Engineer: The target is a PilZ domain-containing protein from Rhizobiaceae: MEQPDRRRQPRLRALKAGRAILPGGHSTFDCMIRNLSPLGAKVSFESTADIPPQFRLRLEDGTTHDCAVKWRSPREIGVEFLDALAS

The starting binder is a nanobody, numbered sequentially like the target: QVQLVESGGGSVQPGESLRLSCQASGRSISIFLMAWYRQAPGKQRELVARITRHGYTSYGDSAWGRFTISRDNTRNTVYLQMTSLNVEDTAVYYCNGYTAKDGDFGEAEEYWGRGTQVTVSS

The two are predicted to dock like this:
């Protein structure tokens, strides 16, 4: 279903794809990275209901982060990275 | 509102040690991810070390095994202990900090110090 209120930018920037890997490793969820900094990320999902308070986030470049959920809405999760990235 | 001021730079000979300090003012560093970067003449700025709010650290390739980042939240200060210095460590060293903007860790506020010169020469 098309979401007209989300089609706002005539020059949309490509969203970076990601994957949430849940504890135990048997479940993953595709996601899109909305904002990213050395401190953390805002990540969108089709639904956030099944995303646990801690998970691993794998980015397209192979980087993984240990994440703690800091806030949650139905489609977005804000995370703090618990590890520090080099470069 | 936030100011970062580096100190402890200077001239040393190869093999010697220096300790850099970064004093923050305006806000407590307890809510910040802190880092040291460096830039040698003609080179791009590169990450030296990072330390999270929770104390986890990571190091750039050039600092690996020789440098130690630490923080003292009660003194509002971040340190870089540098050992086994060589001429390739000559650079301006910058203190850097990130904190969440309005609780959004993906939209962090970033702050930089003015830098302190480290020169390693015989």
């Amino acid at each position: 279903m098309e979401q007209p209120d989300r089609r706002r930018q005539p020059r949309l920037r490509a969203l970076k794809a990601g994957r949430a890997i849940l504890p135990g490793g048997h479940s993953t969820f595709d996601c899109m990275i909305r904002n990213l900094s050395p401190l953390g990320a805002k990540v969108s999902f089709e639904s956030t209901a099944d995303i646990p308070p801690q998970f691993r986030l794998r980015l397209e470049d192979g980087t993984t982060h240990d994440c703690a959920v800091k806030w949650r809405s139905p489609r977005e999760i804000g995370v703090e990275f618990l590890d520090a990235l080099a470069s | 509102q936030v100011q970062l001021v580096e100190s402890g730079g200077g001239s040393v000979q190869p093999g010697e040690s220096l300790r850099l300090s970064c004093q923050a003012s305006g806000r407590s560093i307890s809510i910040f991810l802190m880092a040291w970067y460096r830039q040698a003449p003609g080179k791009q700025r590169e990450l030296v070390a990072r330390i999270t709010r929770h104390g986890y650290t990571s190091y750039g390739d050039s600092a690996w095994g020789r440098f130690t980042i630490s923080r003292d939240n009660t003194r509002n200060t971040v340190y870089l202990q540098m050992t086994s210095l060589n001429v390739e460590d000559t650079a301006v060293y910058y203190c850097n900090g990130y904190t969440a903007k309005d609780g959004d860790f993906g939209e962090a506020e970033e702050y930089w110090g003015r830098g302190t010169q480290v020169t390693v020469s015989s």

Analyst: Every structure and effect on binding here is computed rather than measured.

Engineer: Is predicted binding lower or higher after D104->R in the binder?

Analyst: Much lower. D104, in CDR3, only grazes target N35 and K42, and the mutant cannot be placed reliably. Putting a positive charge near K42 may cause repulsion.

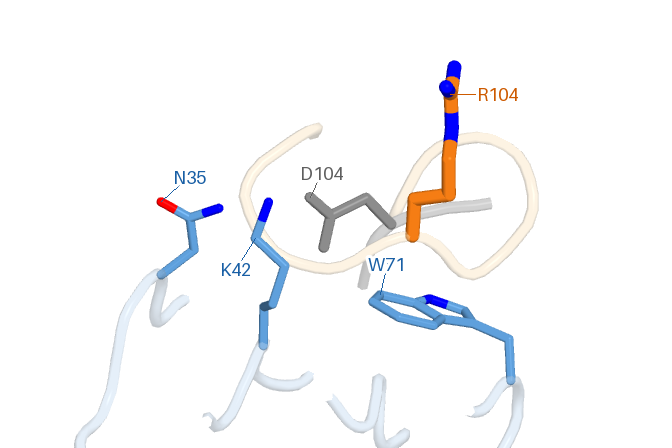
D104->R overlaid on the earlier pose, with the old side chain gray, the new one orange and target N35, K42 and W71 blue. Each close-up shows one of several predicted models, with close polar atoms joined by dashes; only those that persist from model to model count as bonds in the text.

Engineer: Which direction does modelled binding move with G106->A?

Analyst: Upward, making this the current lead. The CDR3 glycine only brushes the target; alanine rests against target N35, A41 and K42 and hydrogen-bonds to N35 through its backbone. Its methyl probably fills a small space and steadies the loop, although binder F105 loses its packing against target G40.

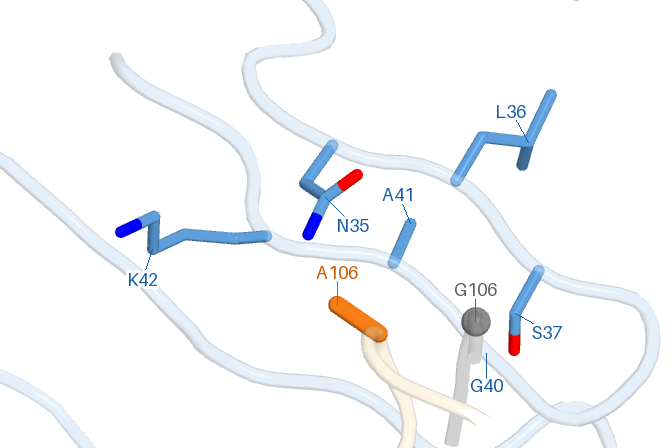
G106->A beside target N35, A41 and K42.

Engineer: Is R50->W predicted to strengthen or weaken binding?

Analyst: To weaken it. In CDR2, R50 hydrogen-bonds to the backbone of target L85. Tryptophan loses that bond and hardly reaches target P38. New packing between binder Y56 and target D83 apparently cannot compensate.

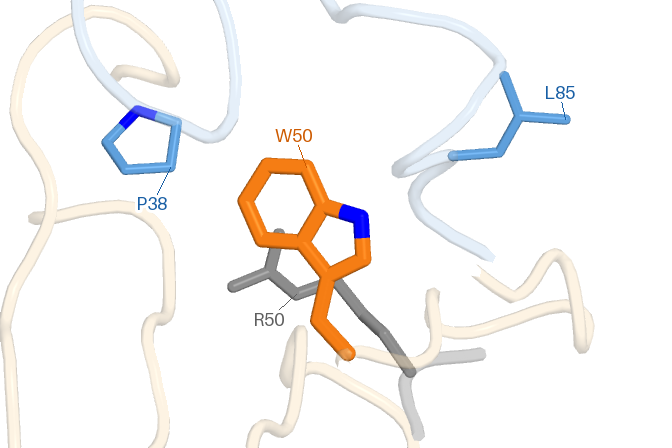
R50->W with target P38 and L85.

Engineer: Does Y56->F sacrifice binding strength?

Analyst: No, predicted strength is preserved, though the current lead keeps tyrosine. Both rings skim target L82 and A84 from CDR2, and phenylalanine also brushes D83, so the hydroxyl seems dispensable.

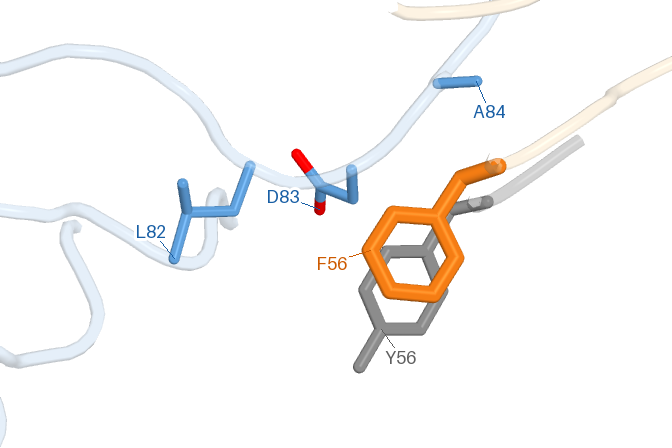
Y56->F near target L82, D83 and A84.

Engineer: Say we put A106->K into the binder. Gain, loss, or no real change?

Analyst: A large predicted loss, with no dependable binding arrangement. The space alanine occupies against target N35, A41 and K42 probably cannot take a long side chain sharing K42's charge.

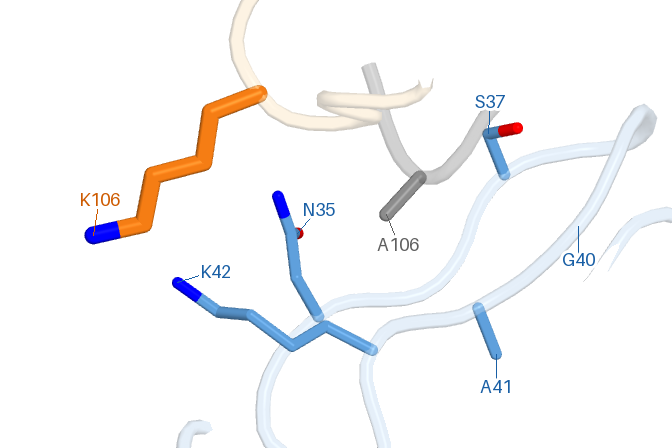
A106->K overlaid on the earlier pose, beside target N35, A41 and K42.

Engineer: How would you describe the impact of F105->S?

Analyst: Strongly negative in the prediction. In CDR3, F105 lies against target L39, K70 and E80, while its backbone hydrogen-bonds to S37 and G40. The mutant's placement is uncertain, suggesting those bonds need the ring's support.

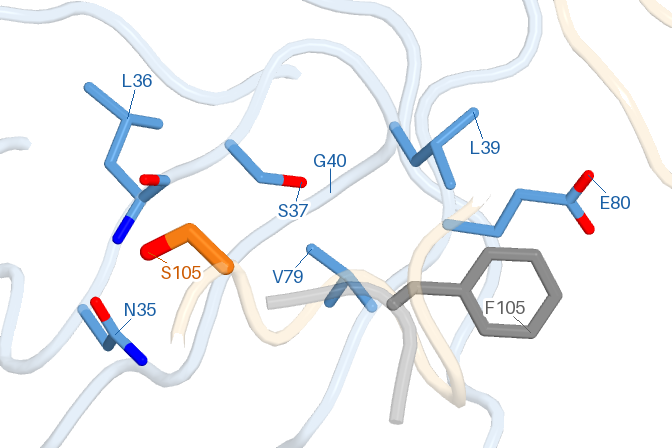
F105->S overlaid on the earlier pose, with target S37, L39, G40 and E80.

Engineer: Is computed binding lower or higher after E107->P?

Analyst: Far lower. Binder E107 hydrogen-bonds to target N35, and the mutant yields no trustworthy complex. Proline removes both the carboxylate and the backbone NH and restricts the loop's shape; any of these could matter.

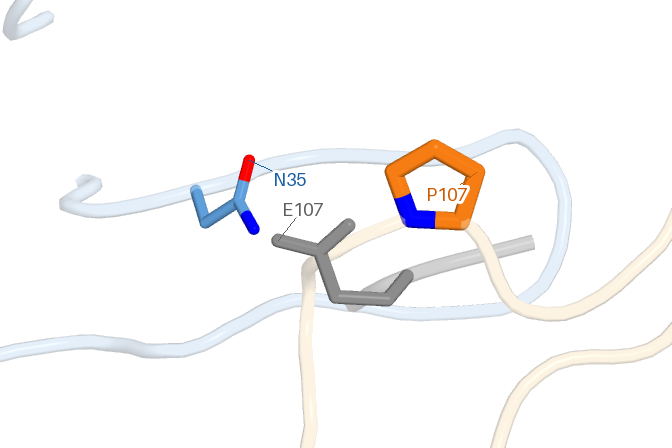
E107->P overlaid on the earlier pose, near target N35.

Engineer: Which way does predicted binding move with R53->K?

Analyst: Downward. Either CDR2 residue forms a salt bridge with target E80. Lysine even avoids arginine's close approach to the positive target K70, while binder L33 and Y56 gain packing on target P38 and D83, respectively. The contacts don't explain the decline.

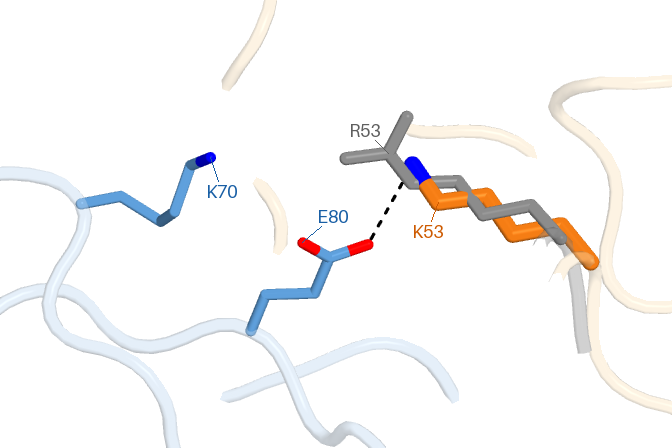
R53->K with target K70 and E80.

Engineer: Is F105->T predicted to strengthen or weaken binding?

Analyst: To weaken it greatly, leaving no reliable fit. Like serine, threonine is probably too small and polar to replace the ring against target L39, K70 and E80.

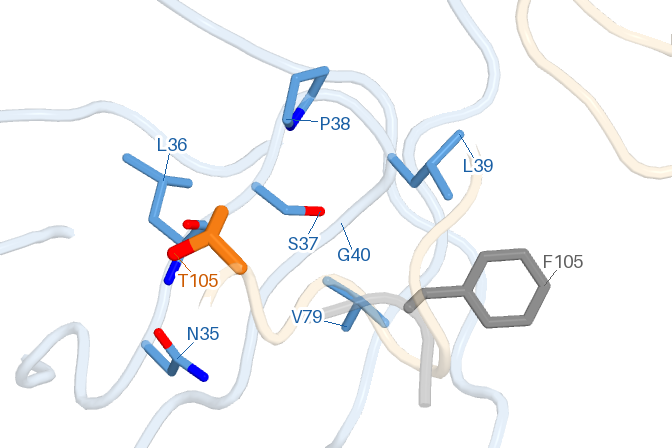
F105->T overlaid on the earlier pose, near target S37, L39 and G40.

Engineer: Does H54->W sacrifice binding strength?

Analyst: Yes, predicted strength falls sharply. In CDR2, H54 sits against target E80 and hydrogen-bonds to it. The mutant has no convincing placement, perhaps because the larger ring cannot fit that geometry.

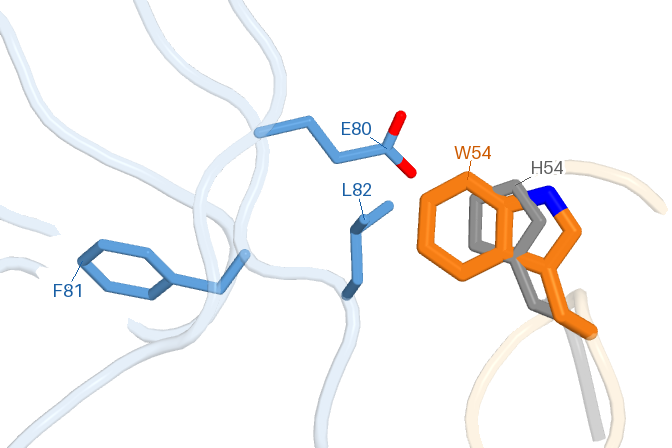
H54->W overlaid on the earlier pose, with target E80, F81 and L82.

Engineer: Say we introduce A106->T. Gain, loss, or no real change?

Analyst: A predicted loss. Threonine keeps the packing against target N35, A41 and K42 but loses the backbone hydrogen bond to N35. Its branched side chain may nudge the loop out of position.

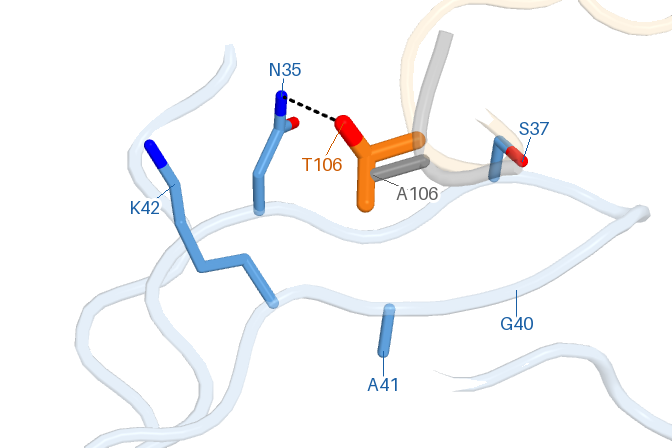
A106->T beside target N35, A41 and K42.

Engineer: How would you describe the impact of A108->M?

Analyst: Very negative, as modelled. A108, in CDR3, nestles against target L39, whereas the mutant cannot be positioned with confidence. Methionine may be too long for that space.

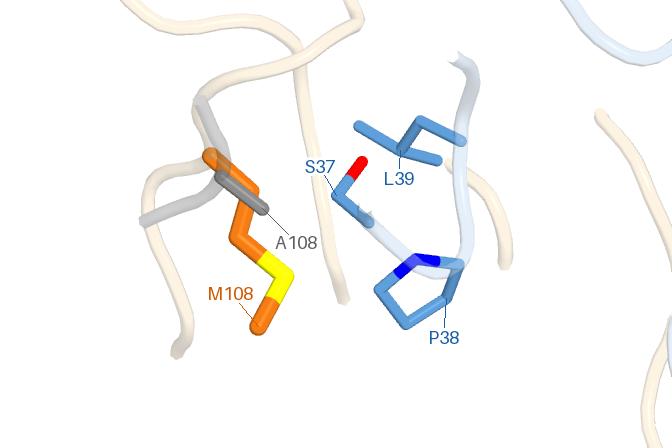
A108->M with target S37, P38 and L39.

Engineer: Is expected binding lower or higher after T52->N?

Analyst: Higher, so it joins A106 in the current lead. This CDR2 position trades packing on target A84 for a hydrogen bond to the backbone of target L82, which the amide is presumably better placed to reach. Binder L33 also gains packing on target P38.

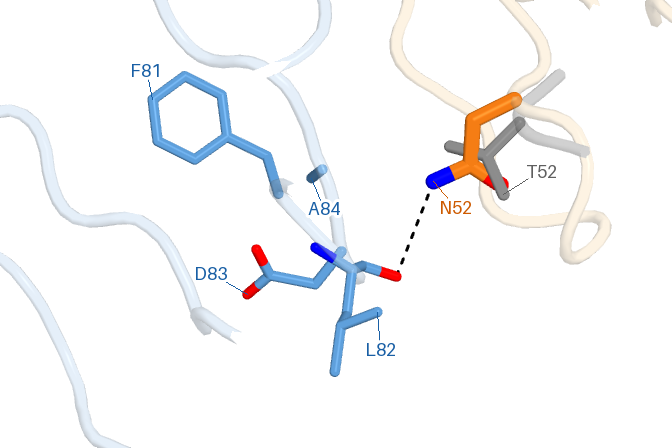
T52->N beside target F81, L82, D83 and A84.

Engineer: Which direction does modelled binding move with N52->I?

Analyst: Steeply downward. Isoleucine lies against target L82, D83 and A84, but its side chain cannot hydrogen-bond to L82. That bond appears to matter more here than nonpolar contact.

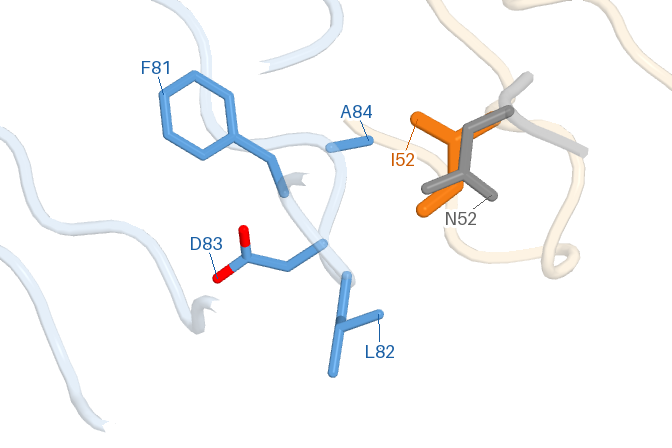
N52->I beside target F81, L82, D83 and A84.

Engineer: Is R50->T predicted to strengthen or weaken binding?

Analyst: To strengthen it, and the current lead takes this replacement. Arginine's bond to the backbone of target L85 gives way to a backbone bond at target A86 and packing against both residues. Binder L47 gains packing on target A86 and S87, and binder L33 trades target P38 for A84. Unlike tryptophan, a small polar residue may let the target's tail settle closer.

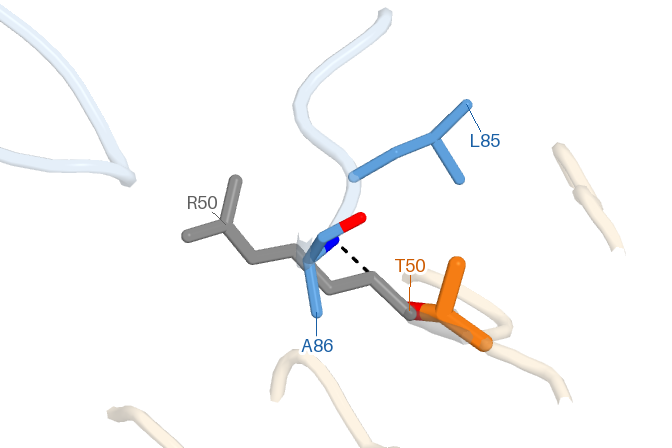
R50->T with target L85 and A86.

Engineer: Does I31->L sacrifice binding strength?

Analyst: No, computed strength stays about the same. Neither CDR1 residue makes lasting contact with the target, and the current lead keeps isoleucine.

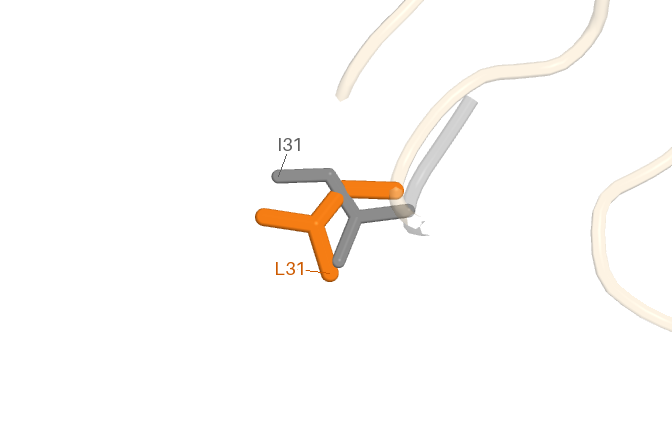
I31->L, with no target residue close enough to draw.

Engineer: Say we make Y56->Q. Gain, loss, or no real change?

Analyst: A predicted loss. In the current lead, Y56 rests on target D83; glutamine merely grazes target L82 and A84. Binder L33 and T50 lose packing on target L85, and L33 trades target A84 for P38. Since phenylalanine is tolerated in an earlier lead, a ring may help seat this stretch.

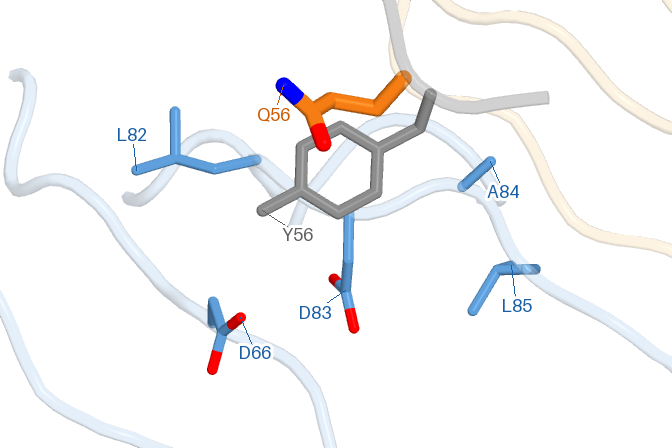
Y56->Q with target D66, L82, D83, A84 and L85.

Engineer: Which design comes out best overall?

Analyst: The one carrying G106->A, T52->N and R50->T, which has a confidently modelled interface and far better predicted binding than the start: QVQLVESGGGSVQPGESLRLSCQASGRSISIFLMAWYRQAPGKQRELVATINRHGYTSYGDSAWGRFTISRDNTRNTVYLQMTSLNVEDTAVYYCNGYTAKDGDFAEAEEYWGRGTQVTVSS

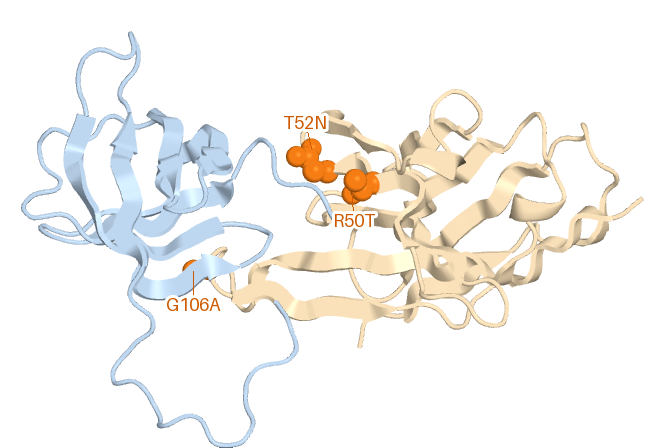
The final complex, with the target pale blue, the binder pale orange and side chains differing from the start as orange spheres.

Engineer: What does this target want from a binder?

Analyst: Along target N35 to K42, the predictions favor a closely fitted CDR3: an aromatic F105, small alanines at 106 and 108, and E107 hydrogen-bonding to target N35.

At target E80, they favor binder R53 for a salt bridge and H54 for a hydrogen bond. Along the target's tail, L82 to S87, they favor compact polar side chains that bond to backbone, namely binder N52 and T50, supported by nonpolar L33 and L47 and a ring at 56.

In the binder, they disfavor positive charge at 104 or 106, extra bulk at 54, 106 or 108, small polar residues at 105 and proline at 107. They also argue against tryptophan at 50, isoleucine at 52, glutamine at 56 and even the conservative lysine at 53.